# Designing a minibinder for a SocA-like Panacea domain protein

The binder covers a mostly helical surface of the target, an antitoxin SocA-like Panacea domain-containing protein. Aromatic and aliphatic side chains lie among polar and charged ones there, and the surface extends to the target's C-terminal tail.

Target sequence: MNDKLKAVIKYIIDIKQVKDVTPKKLQKLLYYVQSWHLALTAESDEDDEIMSSLMFPVDFEAWVHGPVIPEVYTHFKDYRGTSIDCSGFEIDYKNFLNEDEISSIDEVIEVYGNFDGNQLETLSHNEQPWQEARLGLEPLESSHNIISTKTIFHFYGERLV

Starting design, a 63-residue minibinder: MKKYKFKLEDTPELQELEKELRKILSKYYSGQILELAIYAFSQQESIEKAIEFLKEIIKKYKQ

All structures and shifts in binding described here come from computation, not experiment. Each candidate is made from the working design, the best so far, and compared with it. Changed residues always belong to the binder.

## Helix 2 and the neighbouring loops

The first candidate changes leucine 36 to asparagine in helix 2, where the leucine rests against the target's Trp36, Val111 and Tyr112. Computed binding drops sharply, and no reliable bound arrangement emerges. A polar amide is probably a poor partner for this hydrophobic patch.

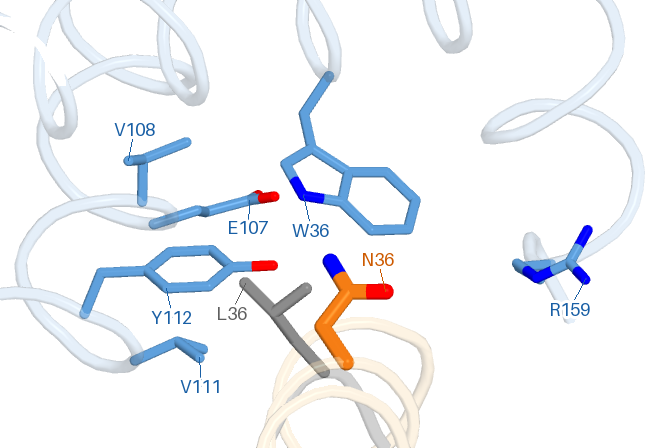
Leucine 36 to asparagine near target Trp36, Val111 and Tyr112, with the old side chain gray, the new one orange and target residues blue. Only one of the repeated predictions is pictured each time, with dashes for its possible hydrogen bonds; the text goes by what most predictions agree on, which may be fewer bonds.

Next come lysine 2 to arginine, lysine 3 to tyrosine, glutamate 45 to aspartate and lysine 60 to histidine. The lysines hydrogen-bond to the target's backbone, Lys2 at Ala39 and Ala42, Lys3 at Val161 and Lys60 at Asn114, while Glu45 grazes target Asn126. This is expected to be a much weaker binder. Its placement is uncertain, and no single change can be blamed.

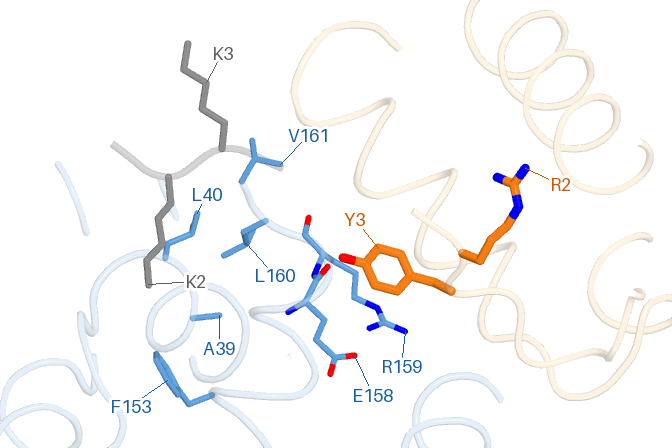
Lysine 2 to arginine and lysine 3 to tyrosine, overlaid on the earlier pose, near target Leu40 and Val161.

Leucine 36 to methionine returns to the position facing target Trp36, Val111 and Tyr112. Computed binding goes down. Methionine keeps those partners and adds Val108, but the binder's Ile57 loses target Phe115. The longer, more flexible chain may fit less snugly.

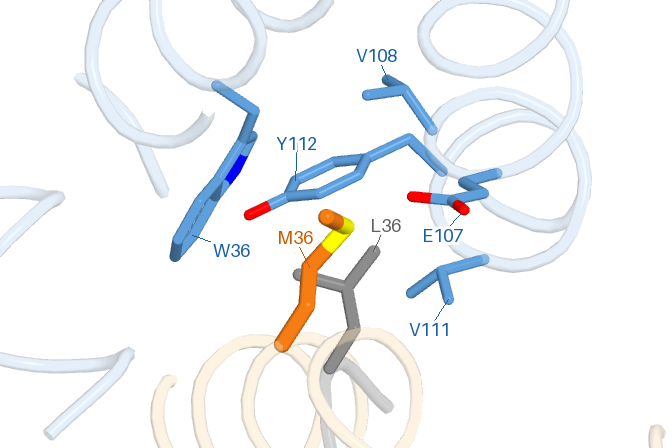
Leucine 36 to methionine beside target Trp36, Val108, Val111 and Tyr112.

One helical turn along, alanine 40 to isoleucine replaces a methyl group lying against target Tyr112 and Phe115. The result is expected to be a weaker binder. Isoleucine additionally reaches Val111 and Leu123, but its bulk may keep the helix from settling closely.

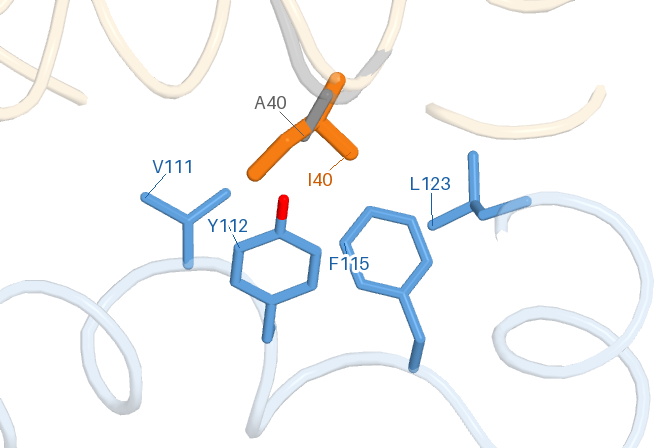
Alanine 40 to isoleucine among target Val111, Tyr112, Phe115 and Leu123.

Glutamine 43 to glutamate alters the loop after helix 2, where the glutamine makes a backbone hydrogen bond with target Asn126. Computed binding falls. The bond survives, but the new negative charge sits near target Glu127, making repulsion a likely cause.

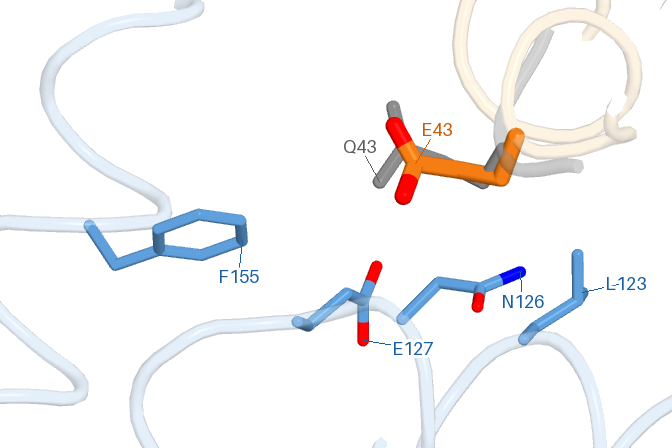
Glutamine 43 to glutamate near target Asn126 and Glu127.

## Helix 1 and positions around the hydrophobic patch

Glutamate 18 to tyrosine changes a helix 1 residue with no lasting target contact. Computed binding goes up, and this becomes the working design. The tyrosine has no steady partner on the target either, so the contacts do not explain the gain.

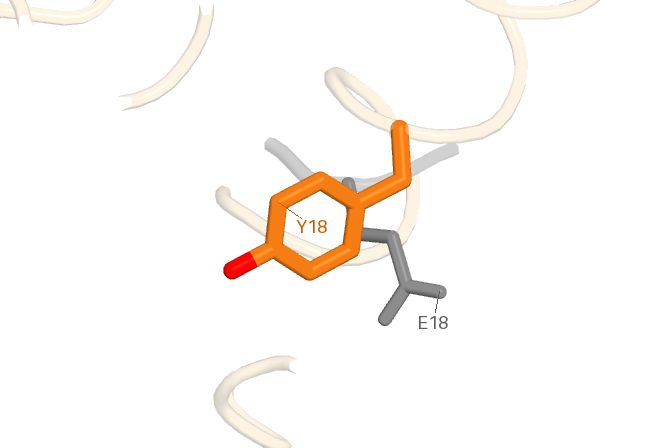
Glutamate 18 to tyrosine, with no target residue near enough to draw.

The next candidate combines tyrosine 4 to phenylalanine, phenylalanine 6 to isoleucine, isoleucine 33 to serine and tyrosine 61 to leucine. On the target, Tyr4 touches Trp36, Leu40 and Glu107; Phe6 touches Trp36, Arg159 and Leu160; Ile33 meets Glu107 and Glu110; and Tyr61 hydrogen-bonds to Asn114. It is expected to be a stronger binder, and all four changes are carried forward. Phe4 keeps the tyrosine's partners and adds Leu160, while the other new residues only brush the target. A ring without a hydroxyl may suit that greasy site, though the credit cannot be divided.

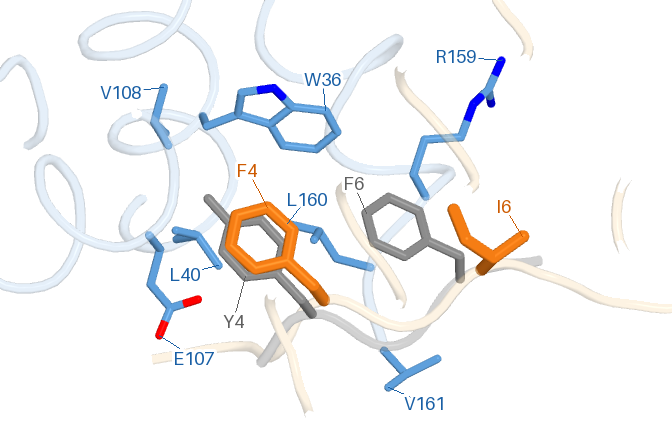
Tyrosine 4 to phenylalanine and phenylalanine 6 to isoleucine near target Trp36, Leu40, Arg159 and Leu160.

Lysine 5 to glutamate, leucine 36 to lysine, alanine 40 to leucine and glutamine 44 to asparagine are tried together. Lys5 lies on target Val161, Leu36 and Ala40 cover the patch around target Tyr112, and Gln44 skims target Thr122, Leu123 and Asn126. Computed binding goes down steeply, leaving no dependable model of the complex. Charge at 36 and bulk at 40 are plausible causes, given the earlier single changes.

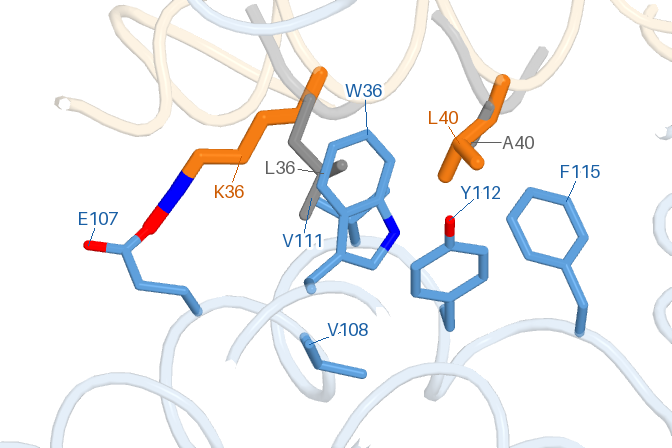
Leucine 36 to lysine and alanine 40 to leucine near target Trp36, Tyr112 and Phe115.

Another candidate makes lysine 3 to glutamate, phenylalanine 4 to isoleucine, phenylalanine 41 to glutamine and glutamine 43 to isoleucine. Lys3 grazes target Leu40 and Leu160, Phe4 sits among those residues, Trp36 and Glu107, Phe41 touches target Phe115, and Gln43 meets target Leu123 and Glu127. A much weaker binder is expected. Ile4 misses Trp36, Ile43 misses Glu127, and Gln41 hardly reaches Phe115. The binder's Phe53 and Glu56 also lose their target contacts, so the damage may be spread across the interface.

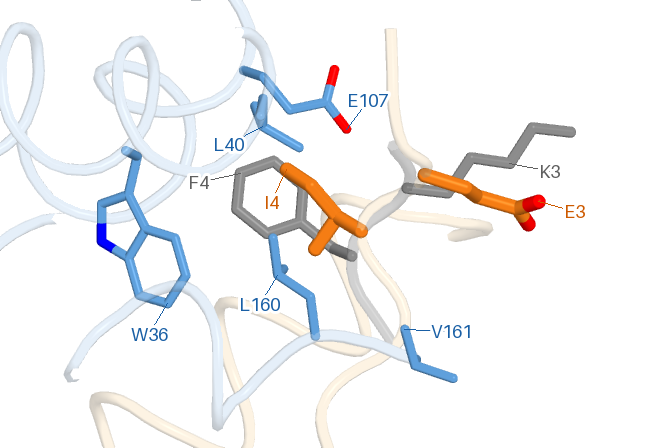
Phenylalanine 4 to isoleucine and lysine 3 to glutamate near target Trp36, Leu40 and Leu160.

## The face of helix 3

Glutamate 56 to phenylalanine replaces a residue that hydrogen-bonds to target Gln119. Computed binding declines. The ring lies against Gln119 but cannot form that bond, which suggests this amide prefers a polar partner.

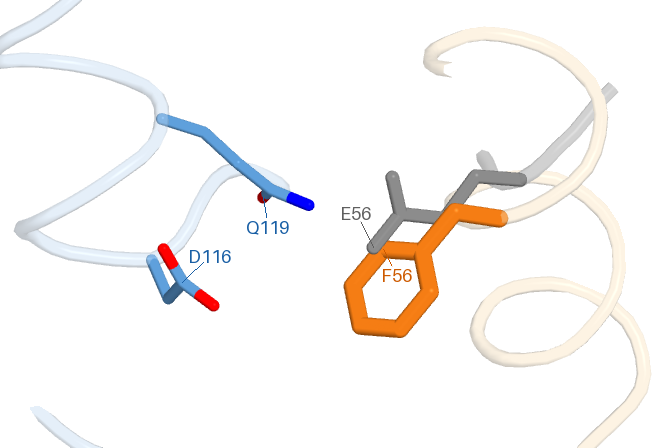
Glutamate 56 to phenylalanine beside target Asp116 and Gln119.

Leucine 36 to methionine now appears with glutamine 43 to methionine, phenylalanine 53 to glutamate and glutamate 56 to lysine. Leu36 and Gln43 sit as before, Phe53 touches target Phe115 and Gln119, and Glu56 bonds to Gln119. Computed binding is about level, and the working design stays. Both methionines keep their predecessors' partners, and Met43 adds a backbone bond to target Asn126. Glu53 takes over the hydrogen bond to Gln119, perhaps compensating for Lys56, which hardly reaches it.

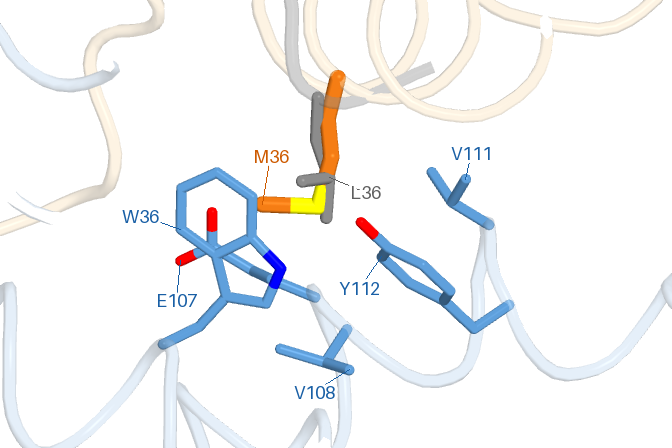
Leucine 36 to methionine near target Trp36, Val111 and Tyr112.

Phenylalanine 53 to tryptophan, made alone, enlarges the ring that meets target Phe115 and Gln119. This is expected to be a weaker binder. Tryptophan touches the same residues, so the contacts offer no clear reason.

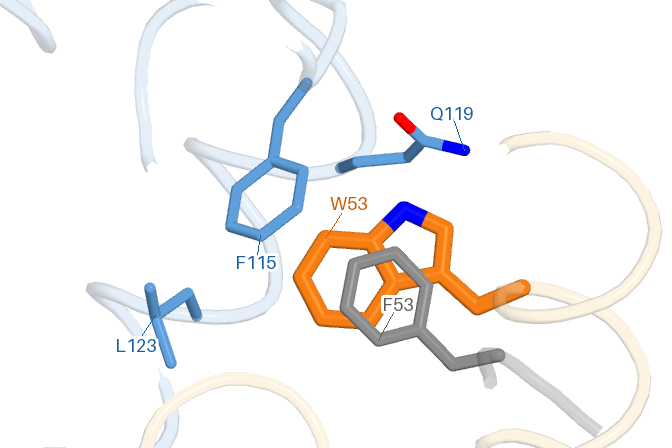
Phenylalanine 53 to tryptophan near target Phe115, Gln119 and Leu123.

## From the end of helix 2 to the N-terminal loop

Phenylalanine 41 to threonine replaces a helix 2 ring resting on target Phe115. Computed binding rises, and the threonine joins the working design. It only grazes Phe115, but elsewhere the binder's Phe4 gains target Val108, Lys7 reaches target Val161, and Glu9 forms a salt bridge with target Arg159. Removing the ring may let the binder settle differently, although the Phe4 and Lys7 contacts also appear in less successful candidates.

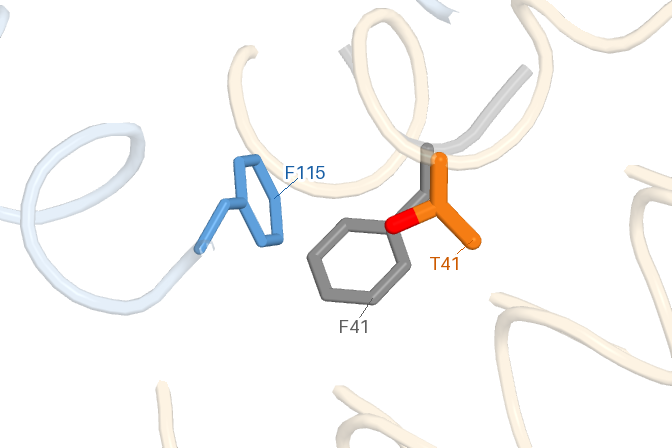
Phenylalanine 41 to threonine beside target Phe115.

Glutamine 43 to valine changes a residue that now touches target Leu123 and Glu127 and has a backbone bond to Asn126. Computed binding falls a long way, with no trustworthy placement. Short, branched valine may lack the reach and flexibility that glutamine and methionine share.

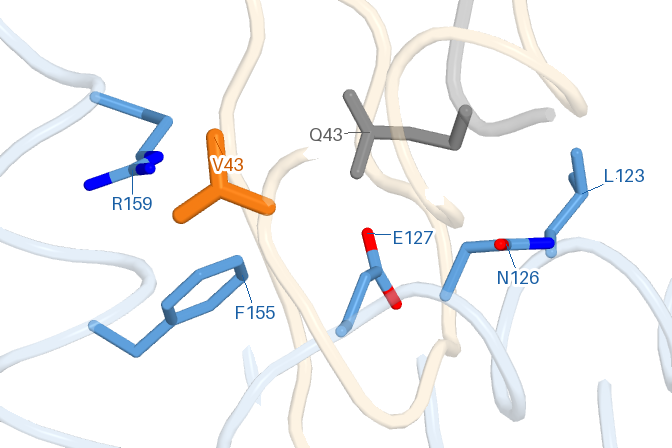
Glutamine 43 to valine, overlaid on the earlier pose, near target Leu123, Asn126 and Glu127.

The following set is isoleucine 6 to leucine, glutamate 9 to aspartate, serine 33 to tyrosine and lysine 60 to glutamate. Ile6 touches target Trp36, Glu9 pairs with target Arg159, Ser33 skims the helix around target Glu110, and Lys60 pairs with target Asp116 and bonds to Gln119. The candidate is expected to be a far weaker binder, and its position is unresolved. Reversing the charge opposite Asp116 is one possible cause.

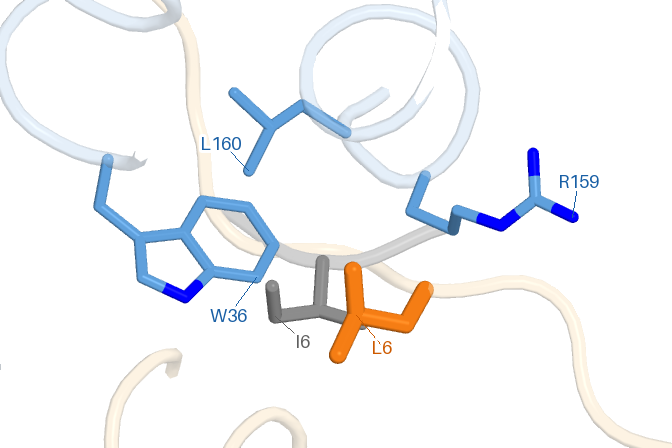
Isoleucine 6 to leucine near target Trp36, Arg159 and Leu160.

Tyrosine 29 to asparagine, tyrosine 39 to tryptophan, glutamine 43 to phenylalanine and glutamine 44 to leucine come next. Tyr29 touches target Val111 and bonds to Asn114, while Tyr39 touches target Trp36 and Arg159 and bonds to Glu127. Both glutamines lie by target Leu123 and Asn126. Computed binding goes down heavily, and no convincing complex forms. Losing the tyrosines' combination of ring and hydroxyl may contribute.

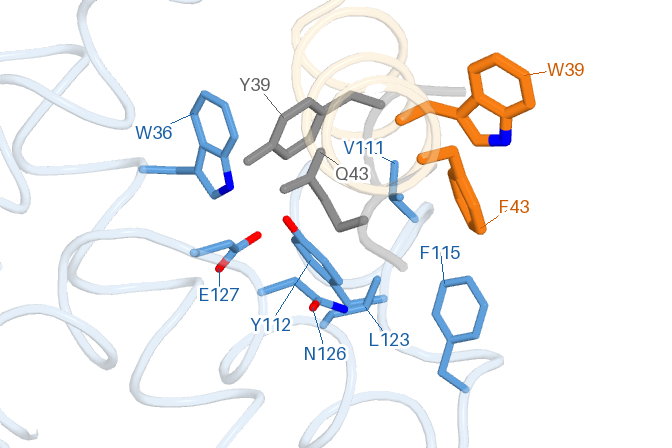
Tyrosine 39 to tryptophan and glutamine 43 to phenylalanine near target Trp36, Leu123 and Glu127.

A further candidate carries lysine 5 to tyrosine, glutamate 9 to methionine, alanine 37 to glutamate and leucine 61 to valine. In that order, the old residues meet target Val161, Arg159, Val111 and Asn114. It is expected to be a much weaker binder, with no settled placement. Methionine cannot keep the salt bridge, and glutamate probably suits Val111 poorly, but neither is tested alone.

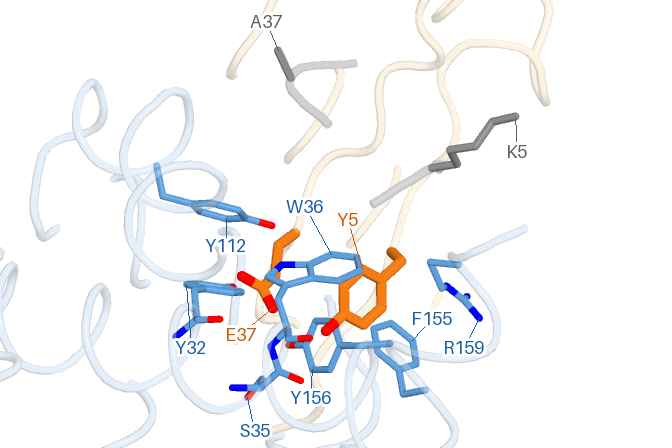
Alanine 37 to glutamate and lysine 5 to tyrosine, overlaid on the earlier pose, with target Trp36, Tyr112 and Arg159.

Phenylalanine 4 to leucine, isoleucine 6 to phenylalanine, leucine 36 to isoleucine and phenylalanine 53 to lysine are also combined. The old residues at 4, 6 and 36 all touch target Trp36, and Phe53 meets target Phe115, Gln119 and Leu123. Computed binding drops greatly, and the bound arrangement is doubtful. Reshaping so much of the packing around Trp36 at once may be responsible.

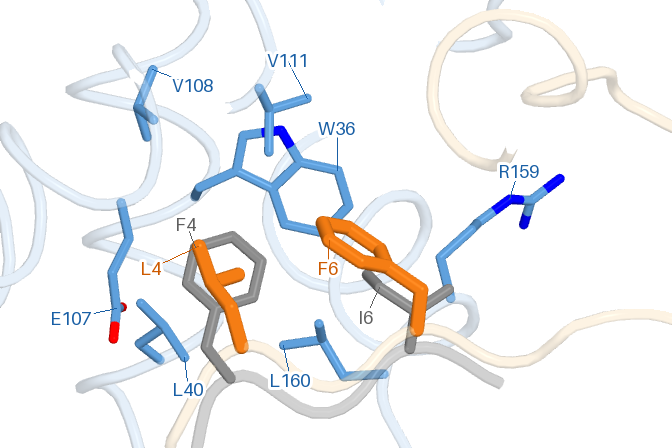
Phenylalanine 4 to leucine and isoleucine 6 to phenylalanine near target Trp36, Leu40 and Leu160.

## What the target wants from a binder

The best design overall is the candidate that introduces Thr41, which also carries Phe4, Ile6, Tyr18, Ser33 and Leu61. It is expected to be a much stronger binder than the starting design, and its interface is modelled with confidence.

Final sequence: MKKFKIKLEDTPELQELYKELRKILSKYYSGQSLELAIYATSQQESIEKAIEFLKEIIKKLKQ

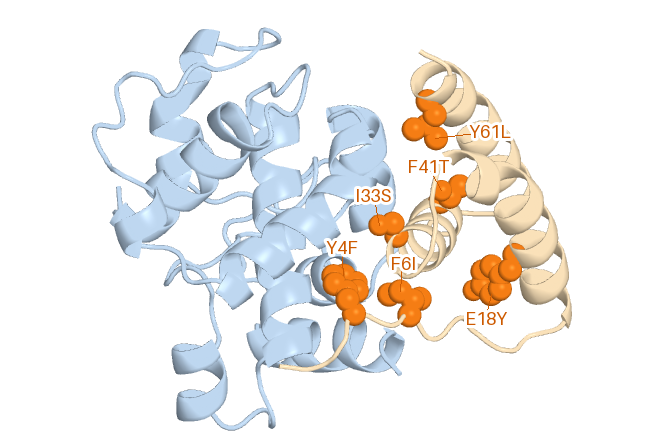
The final complex, with the target pale blue, the binder pale orange and side chains that differ from the start as orange spheres.

The predictions favor a closely fitted hydrophobic centre: leucine at binder position 36 against target Trp36, Val111 and Tyr112, alanine at 40, and phenylalanine at 4 between target Trp36, Leu40 and Leu160. Around target Phe115, the best design places Phe53 and Ile57, with threonine preferred over phenylalanine at 41.

Around the edge, the predictions favor a long, uncharged side chain at 43 and a hydrogen-bonding partner for target Gln119. The best design also keeps Tyr29 and Tyr39, backbone bonds along the target's tail, and salt bridges from Glu9 to target Arg159 and Lys60 to target Asp116, though none of these is tested alone.

The changes to avoid, by these predictions, are polarity at 36, extra bulk at 40 or 53, glutamate or valine at 43, and phenylalanine at 56. Touching more of the target does not by itself raise computed binding.